The target is a tetratricopeptide repeat protein from the fungus Beauveria, possibly a single domain of it. The site is a helical surface that mixes aromatic and aliphatic side chains with charged ones, and the binder is a nanobody.

Target sequence: MPYFKMPAYFKKPDYRDWPEEQQLRWCDNQIQLIDAALEAEDYLTALHFCDVALERIGYWPRYSFYIKLLYIYKSRACRCLGRDAEAAVWYKRAKIEYDRENRGE

Starting nanobody: QVQLVESGGGLVQAGGSLRLSCAASGFIFSLFRIAWYRQAPGKEREWVAAISPLGSAIKYADSVKGRFTISRDNAKNTVYLQMNSLKPEDTAVYYCYVEEEGDYWGQGTQVTVSA

The predicted pose of the binder on its target:
Amino acid sequence: MPYFKMPAYFKKPDYRDWPEEQQLRWCDNQIQLIDAALEAEDYLTALHFCDVALERIGYWPRYSFYIKLLYIYKSRACRCLGRDAEAAVWYKRAKIEYDRENRGE
Amino acid sequence: QVQLVESGGGLVQAGGSLRLSCAASGFIFSLFRIAWYRQAPGKEREWVAAISPLGSAIKYADSVKGRFTISRDNAKNTVYLQMNSLKPEDTAVYYCYVEEEGDYWGQGTQVTVSA
């Protein structure tokens, strides 16, 4: 067997294994991007950033607050786009998560 | 039920300062954008300032920029409006507002600025 070390590029960093501080910085940056999109009334961009964030933070179960916040942001963006039924779905999902956590479930 | 309760209004001379508070309950405060509005006698209610859920985006009406500062304390479920260099034109009832599925308003606090 060769005694050489595998090159570092074979050990690609996976965001699922990021240290907690990097996870938090990334979450904060995503919230800033979404806030900027909402303030610019670019609701489609806001929805896109919400979806990107939800996909990634779903692997970090300690951040359920961010998940609920992203659901509320999606609800707001949908409402501003005139998609009231879709907005109600996202709002309801946030409420379900909040109620579950308050009951200790 | 959503409740917003404003306090800190009063009578103050032009050039003076006041700090308004808005105590919130009945919803997940830290998830929602909060705004201040005001309504002067005989005028329509107008937007004054807003703050995003985590405080990362803050916006002001042009008429109050540089004089008013909005802030929030999510641990205390409270939003503040620090009003400096007050003018008689700032005389109004000040309202806290949240869009939490529906539109919710506080009952308002009177600010009166005398010349």

Residues are numbered sequentially along each chain, without an antibody numbering scheme, and every mutation is in the binder. All structures are computed, and each effect comes from comparing predicted interfaces rather than from measurement.

## Variant 1: positions 28 and 30

The first variant changes I to V at position 28 and S to G at position 30, CDR1 residues that touch target Y98 and F65, respectively. Once both are in the sequence, predicted affinity is far lower. No reliable pose emerges, so the contacts offer no explanation.

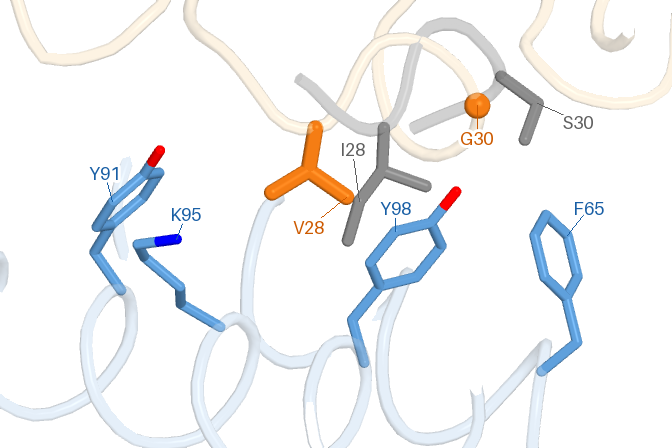
Positions 28 (I to V) and 30 (S to G) near target F65 and Y98, with old side chains gray, new ones orange and target residues blue. These views use one predicted model apiece and draw its polar contacts as dashes; the discussion ignores those that don't recur across predictions.

## Variant 2: positions 28 and 31

I to F at position 28, beside target Y98, accompanies L to K at position 31, where leucine lies against target F65, K68, L69 and I72. Applied to the starting binder, the pair is predicted to be highly detrimental. The pose is uncertain, but a charge may suit this largely hydrophobic patch poorly.

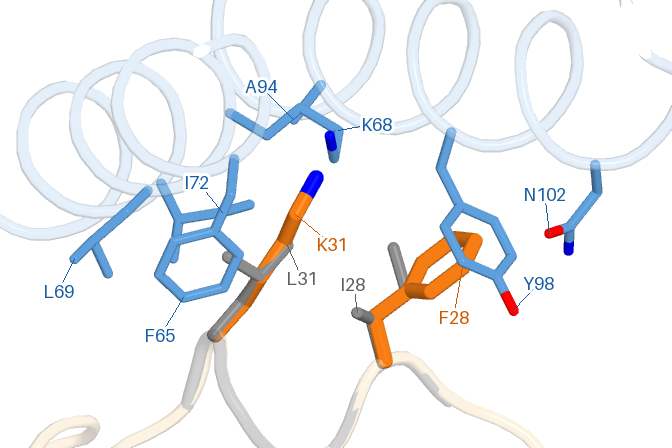
Positions 28 (I to F) and 31 (L to K), laid onto the earlier pose, near target F65, L69, I72 and Y98.

## Variant 3: positions 28 and 57

Introduce I to L at position 28, next to target Y98, and A to S at position 57, a CDR2 contact with target D35, and predicted binding declines. L28 also reaches target Y91, A94 and K95, but S57 makes no lasting contact and binder S52 loses its hydrogen bond to D35. The CDR2 losses may outweigh the gain.

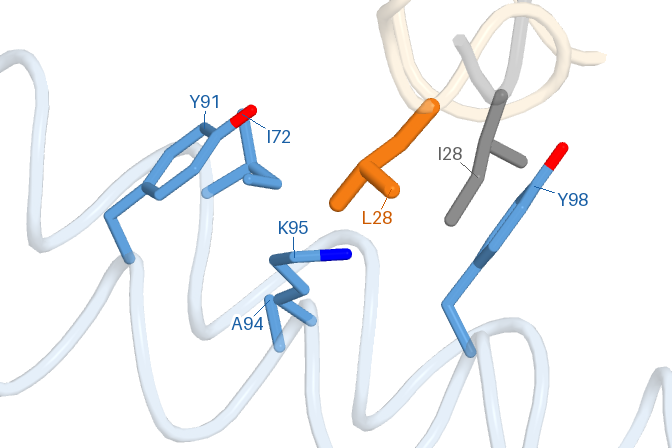
Position 28 (I to L) near target Y91, A94, K95 and Y98.

## Variant 4: positions 54 and 101

L to F at position 54 replaces a CDR2 contact with target I31, F65 and L69, and E to F at position 101 a CDR3 contact with target Y91. Owing to these mutations, the modelled complex weakens sharply. Without a dependable pose, the cause remains open.

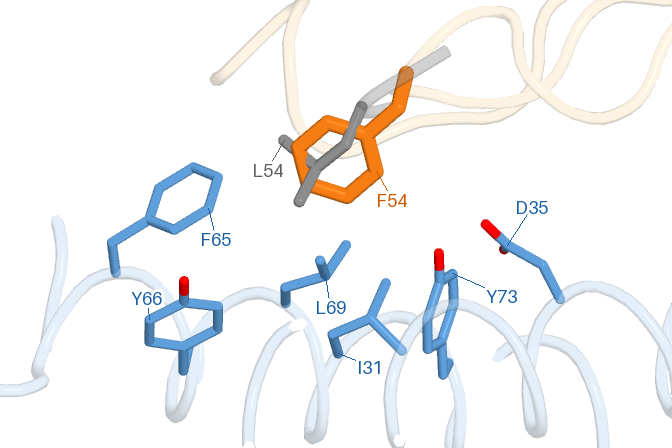
Position 54 (L to F) near target I31, F65 and L69.

## Variant 5: positions 52 and 53

S to A at position 52 removes a hydroxyl bonded to target D35, while P to V at position 53 replaces a ring resting on target L69 and Y73. In this model, the binder appears worse at binding. V53 trades Y73 for target F65, and binder positions 52, 56 and 57 all release D35, suggesting that the loop has shifted.

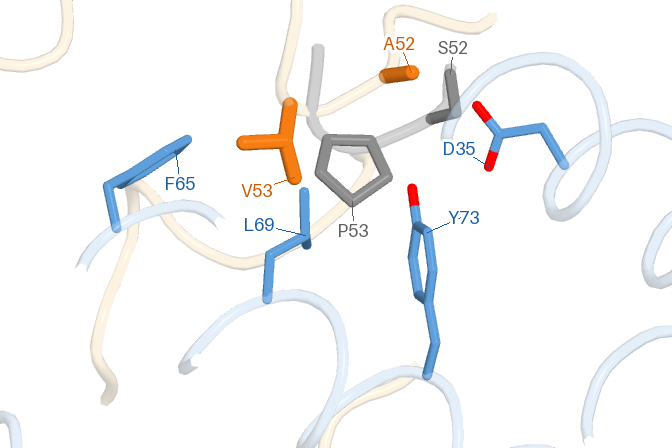
Positions 52 (S to A) and 53 (P to V) near target D35, F65, L69 and Y73.

## Variant 6: positions 30 and 54

Next come S to K at position 30, which touches target F65, and L to A at position 54, which covers target I31, F65 and L69. With both in place, expected affinity is much lower. K30 retains F65, but A54 only grazes I31, probably leaving hydrophobic surface unfilled.

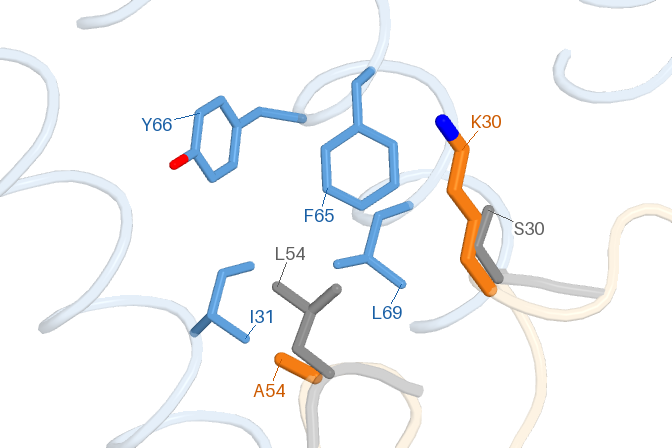
Positions 30 (S to K) and 54 (L to A) near target I31, F65 and L69.

## Variant 7: positions 52 and 54

S to R at position 52 alters a hydrogen-bond partner of target D35, and L to W at position 54 the contact with target I31, F65 and L69. Together they are predicted to harm binding severely. R52 forms salt bridges with target D35 and E39, and W54 bonds to target D28 but leaves L69. Binder S56 loses D35, so the added bulk may displace the loop.

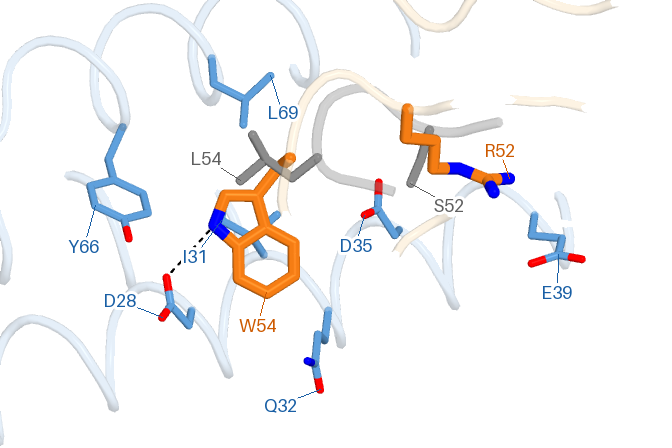
Positions 52 (S to R) and 54 (L to W) near target D28, D35, E39 and L69.

## Variant 8: positions 57 and 100

Introduce A to W at position 57, against target D35, and E to V at position 100, which touches and hydrogen-bonds to target Y91, and predicted binding improves. W57 spans target D35 and E39, while V100 keeps the Y91 contact without the bond. Broader packing is a plausible cause, though neither mutation is isolated. Both are carried forward in the best design so far.

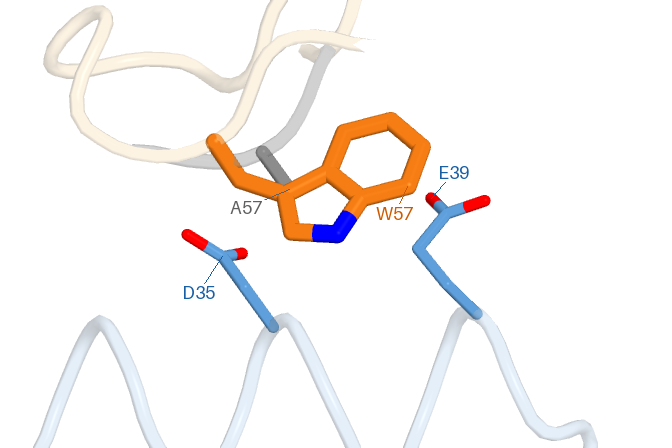
Position 57 (A to W) near target D35 and E39.

## Variant 9: position 28

I to V at position 28, tested alone, shortens the side chain touching target Y98. Owing to this mutation, the computed complex weakens relative to the best design so far. V28 still meets Y98, but presumably covers it less well.

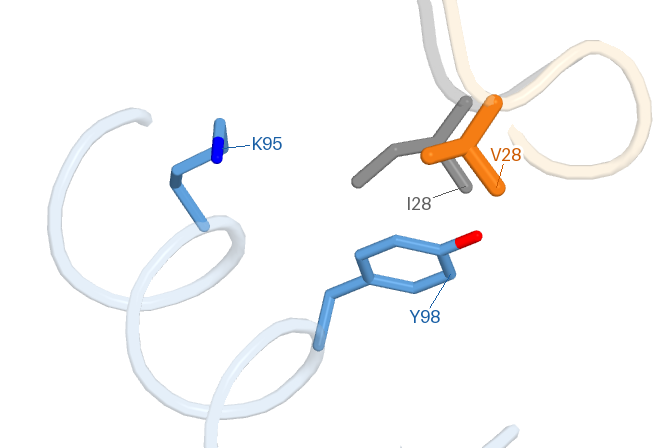
Position 28 (I to V) near target K95 and Y98.

## Variant 10: positions 31 and 100

L to G at position 31 removes the side chain against target F65, K68, L69 and I72, and V to T at position 100 changes a contact with target Y91. The modelled binder appears far worse at binding. G31 scarcely reaches L69 and I72, and T100 exchanges Y91 for a backbone hydrogen bond with target R79. Lost hydrophobic packing is the likely cost.

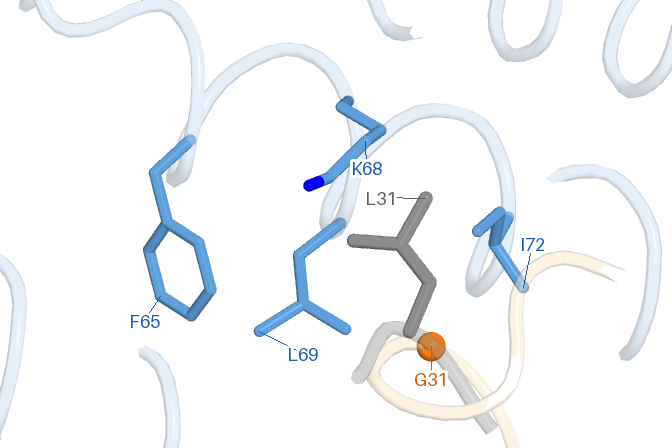
Position 31 (L to G) near target F65, K68, L69 and I72.

## Variant 11: positions 28 and 57

This variant pairs I to F at position 28, by target Y98, with W to R at position 57, over target D35 and E39. Once they are present, predicted affinity is lower. F28 adds target K95, and R57 forms a salt bridge with E39 while binder R33 loses its own, so one bridge may merely replace another.

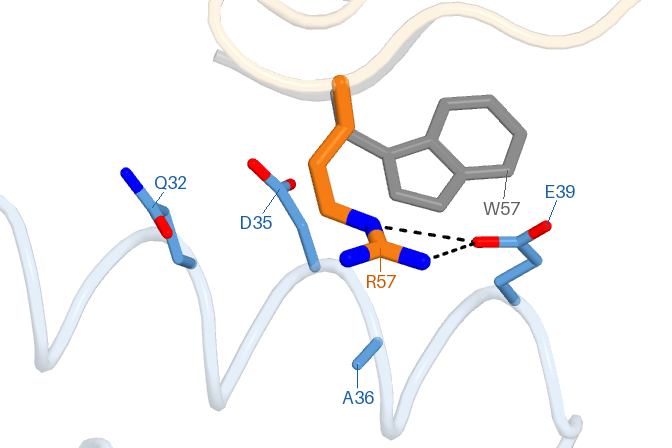
Position 57 (W to R) near target D35, A36 and E39.

## Variant 12: positions 52 and 54

S to H at position 52, bonded to target D35, joins L to W at position 54, against target I31, F65 and L69. Applied to the best design so far, they are predicted to be strongly detrimental. H52 keeps the bond, but W54 moves onto target F65 and Y66, and binder S56 loses D35. Large rings again seem to disturb the loop.

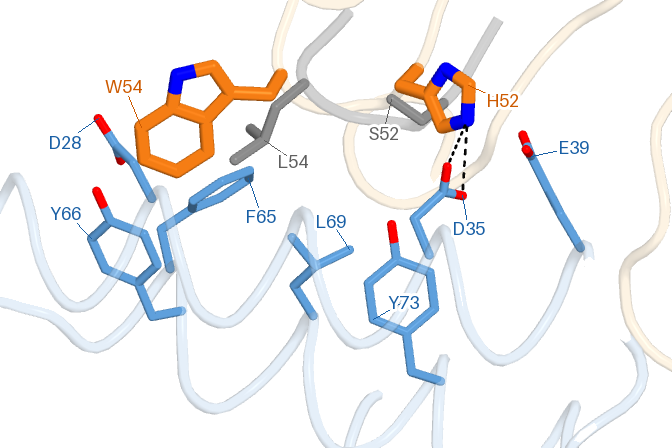
Positions 52 (S to H) and 54 (L to W) near target D35, F65, Y66 and L69.

## Variant 13: position 28

Introduce I to M at position 28, where isoleucine touches target Y98, and predicted binding improves. M28 extends across target Y91, A94, K95 and Y98, probably helped by its long, flexible chain. Leucine reaches the same residues in variant 3, but its second mutation prevents a direct comparison. M28 joins the best design so far.

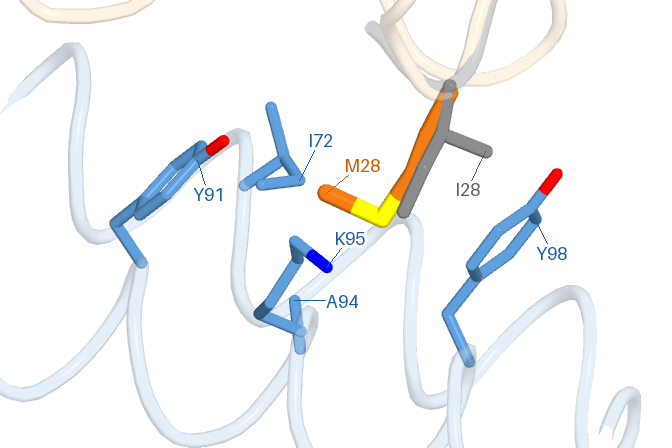
Position 28 (I to M) near target Y91, A94, K95 and Y98.

## Variant 14: positions 57 and 100

W to N at position 57 changes the contact with target D35 and E39, and V to M at position 100 that with target Y91. Owing to the pair, the modelled complex weakens. N57 keeps both partners with a smaller side chain, while M100 only brushes target R79 and Y91. Either could loosen the packing.

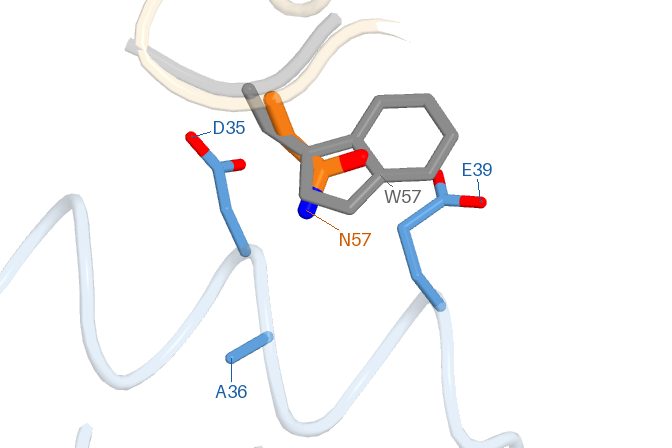
Position 57 (W to N) near target D35 and E39.

## Variant 15: positions 52 and 101

S to R at position 52, bonded to target D35, comes with E to N at position 101, against target Y91. In this model, they appear to leave a poorer binder. R52 forms a salt bridge with D35, but binder P53, L54 and S56 lose target Y73, L69 and D35, respectively, and N101 leaves Y91. The bridge apparently cannot repay these losses.

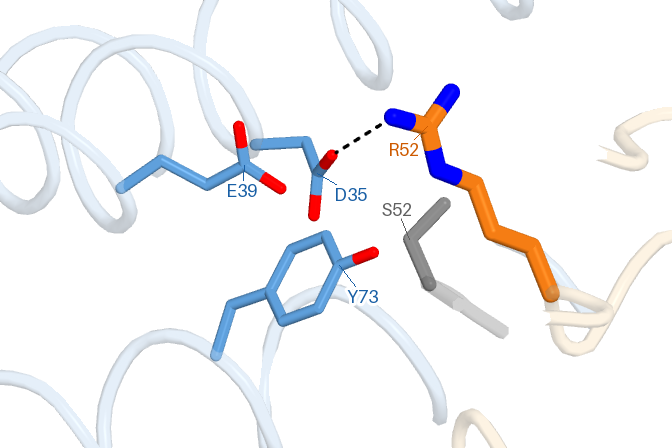
Position 52 (S to R) near target D35, E39 and Y73.

## Variant 16: positions 99 and 101

E to I at position 99 removes a salt bridge with target R79, and E to M at position 101 changes a contact with target Y91. With both in the sequence, predicted affinity is higher. I99 hardly meets R79, whereas M101 lies against target A87, A88 and Y91. That nonpolar surface plausibly suits methionine, although the two effects cannot be separated. Both enter the best design so far.

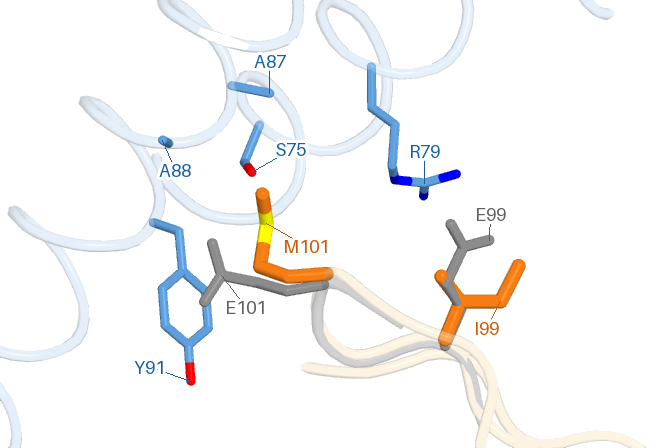
Positions 99 (E to I) and 101 (E to M) near target R79, A87, A88 and Y91.

## Variant 17: positions 31 and 52

L to M at position 31, against target F65, K68, L69 and I72, accompanies S to H at position 52, bonded to target D35. The combination is predicted to be detrimental. M31 keeps its partners and adds target Y98, but H52 bonds to target Y73 instead of D35, and binder L54 loses L69. A rearranged CDR2 may be responsible.

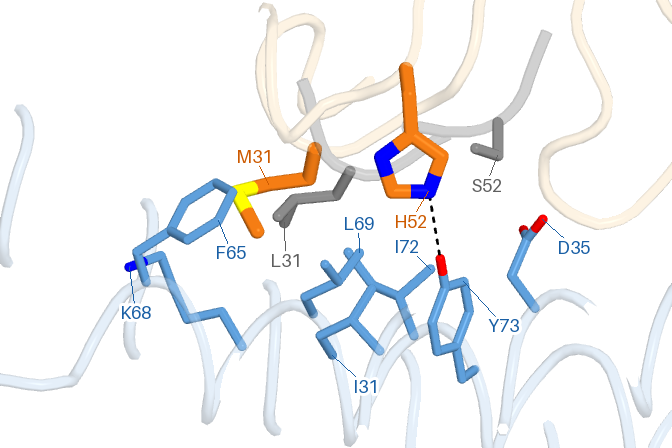
Positions 31 (L to M) and 52 (S to H) near target D35, F65, L69 and Y73.

## Variant 18: position 54

Introduce L to K at position 54, against target I31, F65 and L69, and predicted binding declines steeply. K54 keeps those contacts and gains a salt bridge with target D28 and a hydrogen bond to target Y66. Binder R33 and M101 lose target E39 and A88, respectively. The cost of partly burying a charge probably exceeds what the new bonds return.

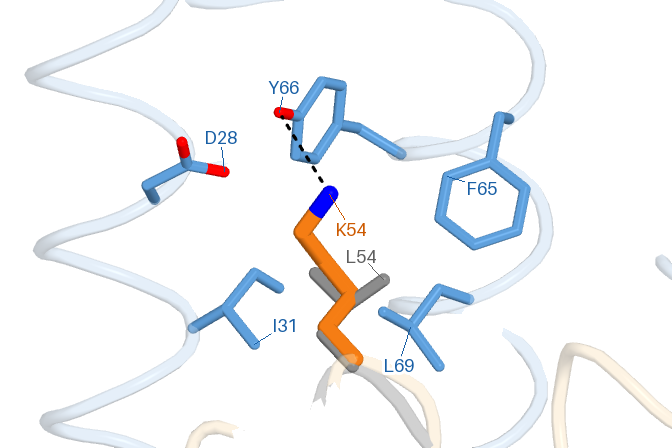
Position 54 (L to K) near target D28, I31, F65, Y66 and L69.

## What the predictions favor

The best design overall is variant 16, carrying M28, W57, I99, V100 and M101. Its interface is modelled with confidence, and its predicted binding is far better than that of the starting nanobody.

Final sequence: QVQLVESGGGLVQAGGSLRLSCAASGFMFSLFRIAWYRQAPGKEREWVAAISPLGSWIKYADSVKGRFTISRDNAKNTVYLQMNSLKPEDTAVYYCYVIVMGDYWGQGTQVTVSA

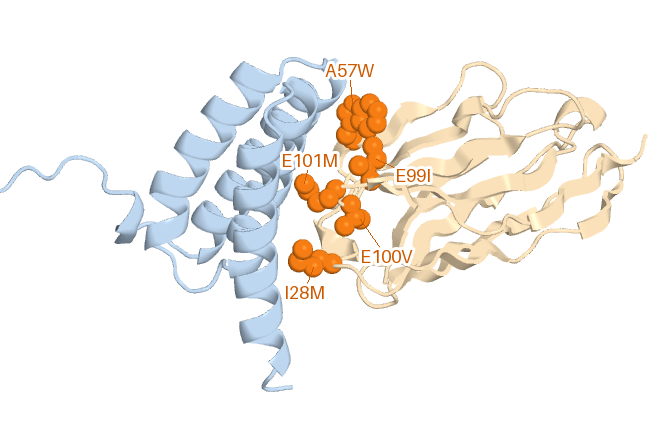
The final complex, with the target pale blue, the binder pale orange and side chains that differ from the start as orange spheres.

The predictions favor a hydrophobic center, with binder L31, F32, P53 and L54 covering the patch around target F65, L69 and I72. Along the target helix bearing Y91, they favor nonpolar side chains: methionine at binder positions 28 and 101 and valine at 100. The salt bridge from position 99 appears dispensable. At the acidic edge, small binder serines at 52 and 56 hydrogen-bond to target D35, binder W57 lies across D35 and E39, and binder R33 pairs with E39.

The changes to avoid are shortening position 28, replacing S52, and putting tiny or charged residues at 31 or 54 or aromatic ones at 54, though much of this evidence comes from paired mutations. New salt bridges do not rescue any variant here, and this target is predicted to reward close packing more than added charge.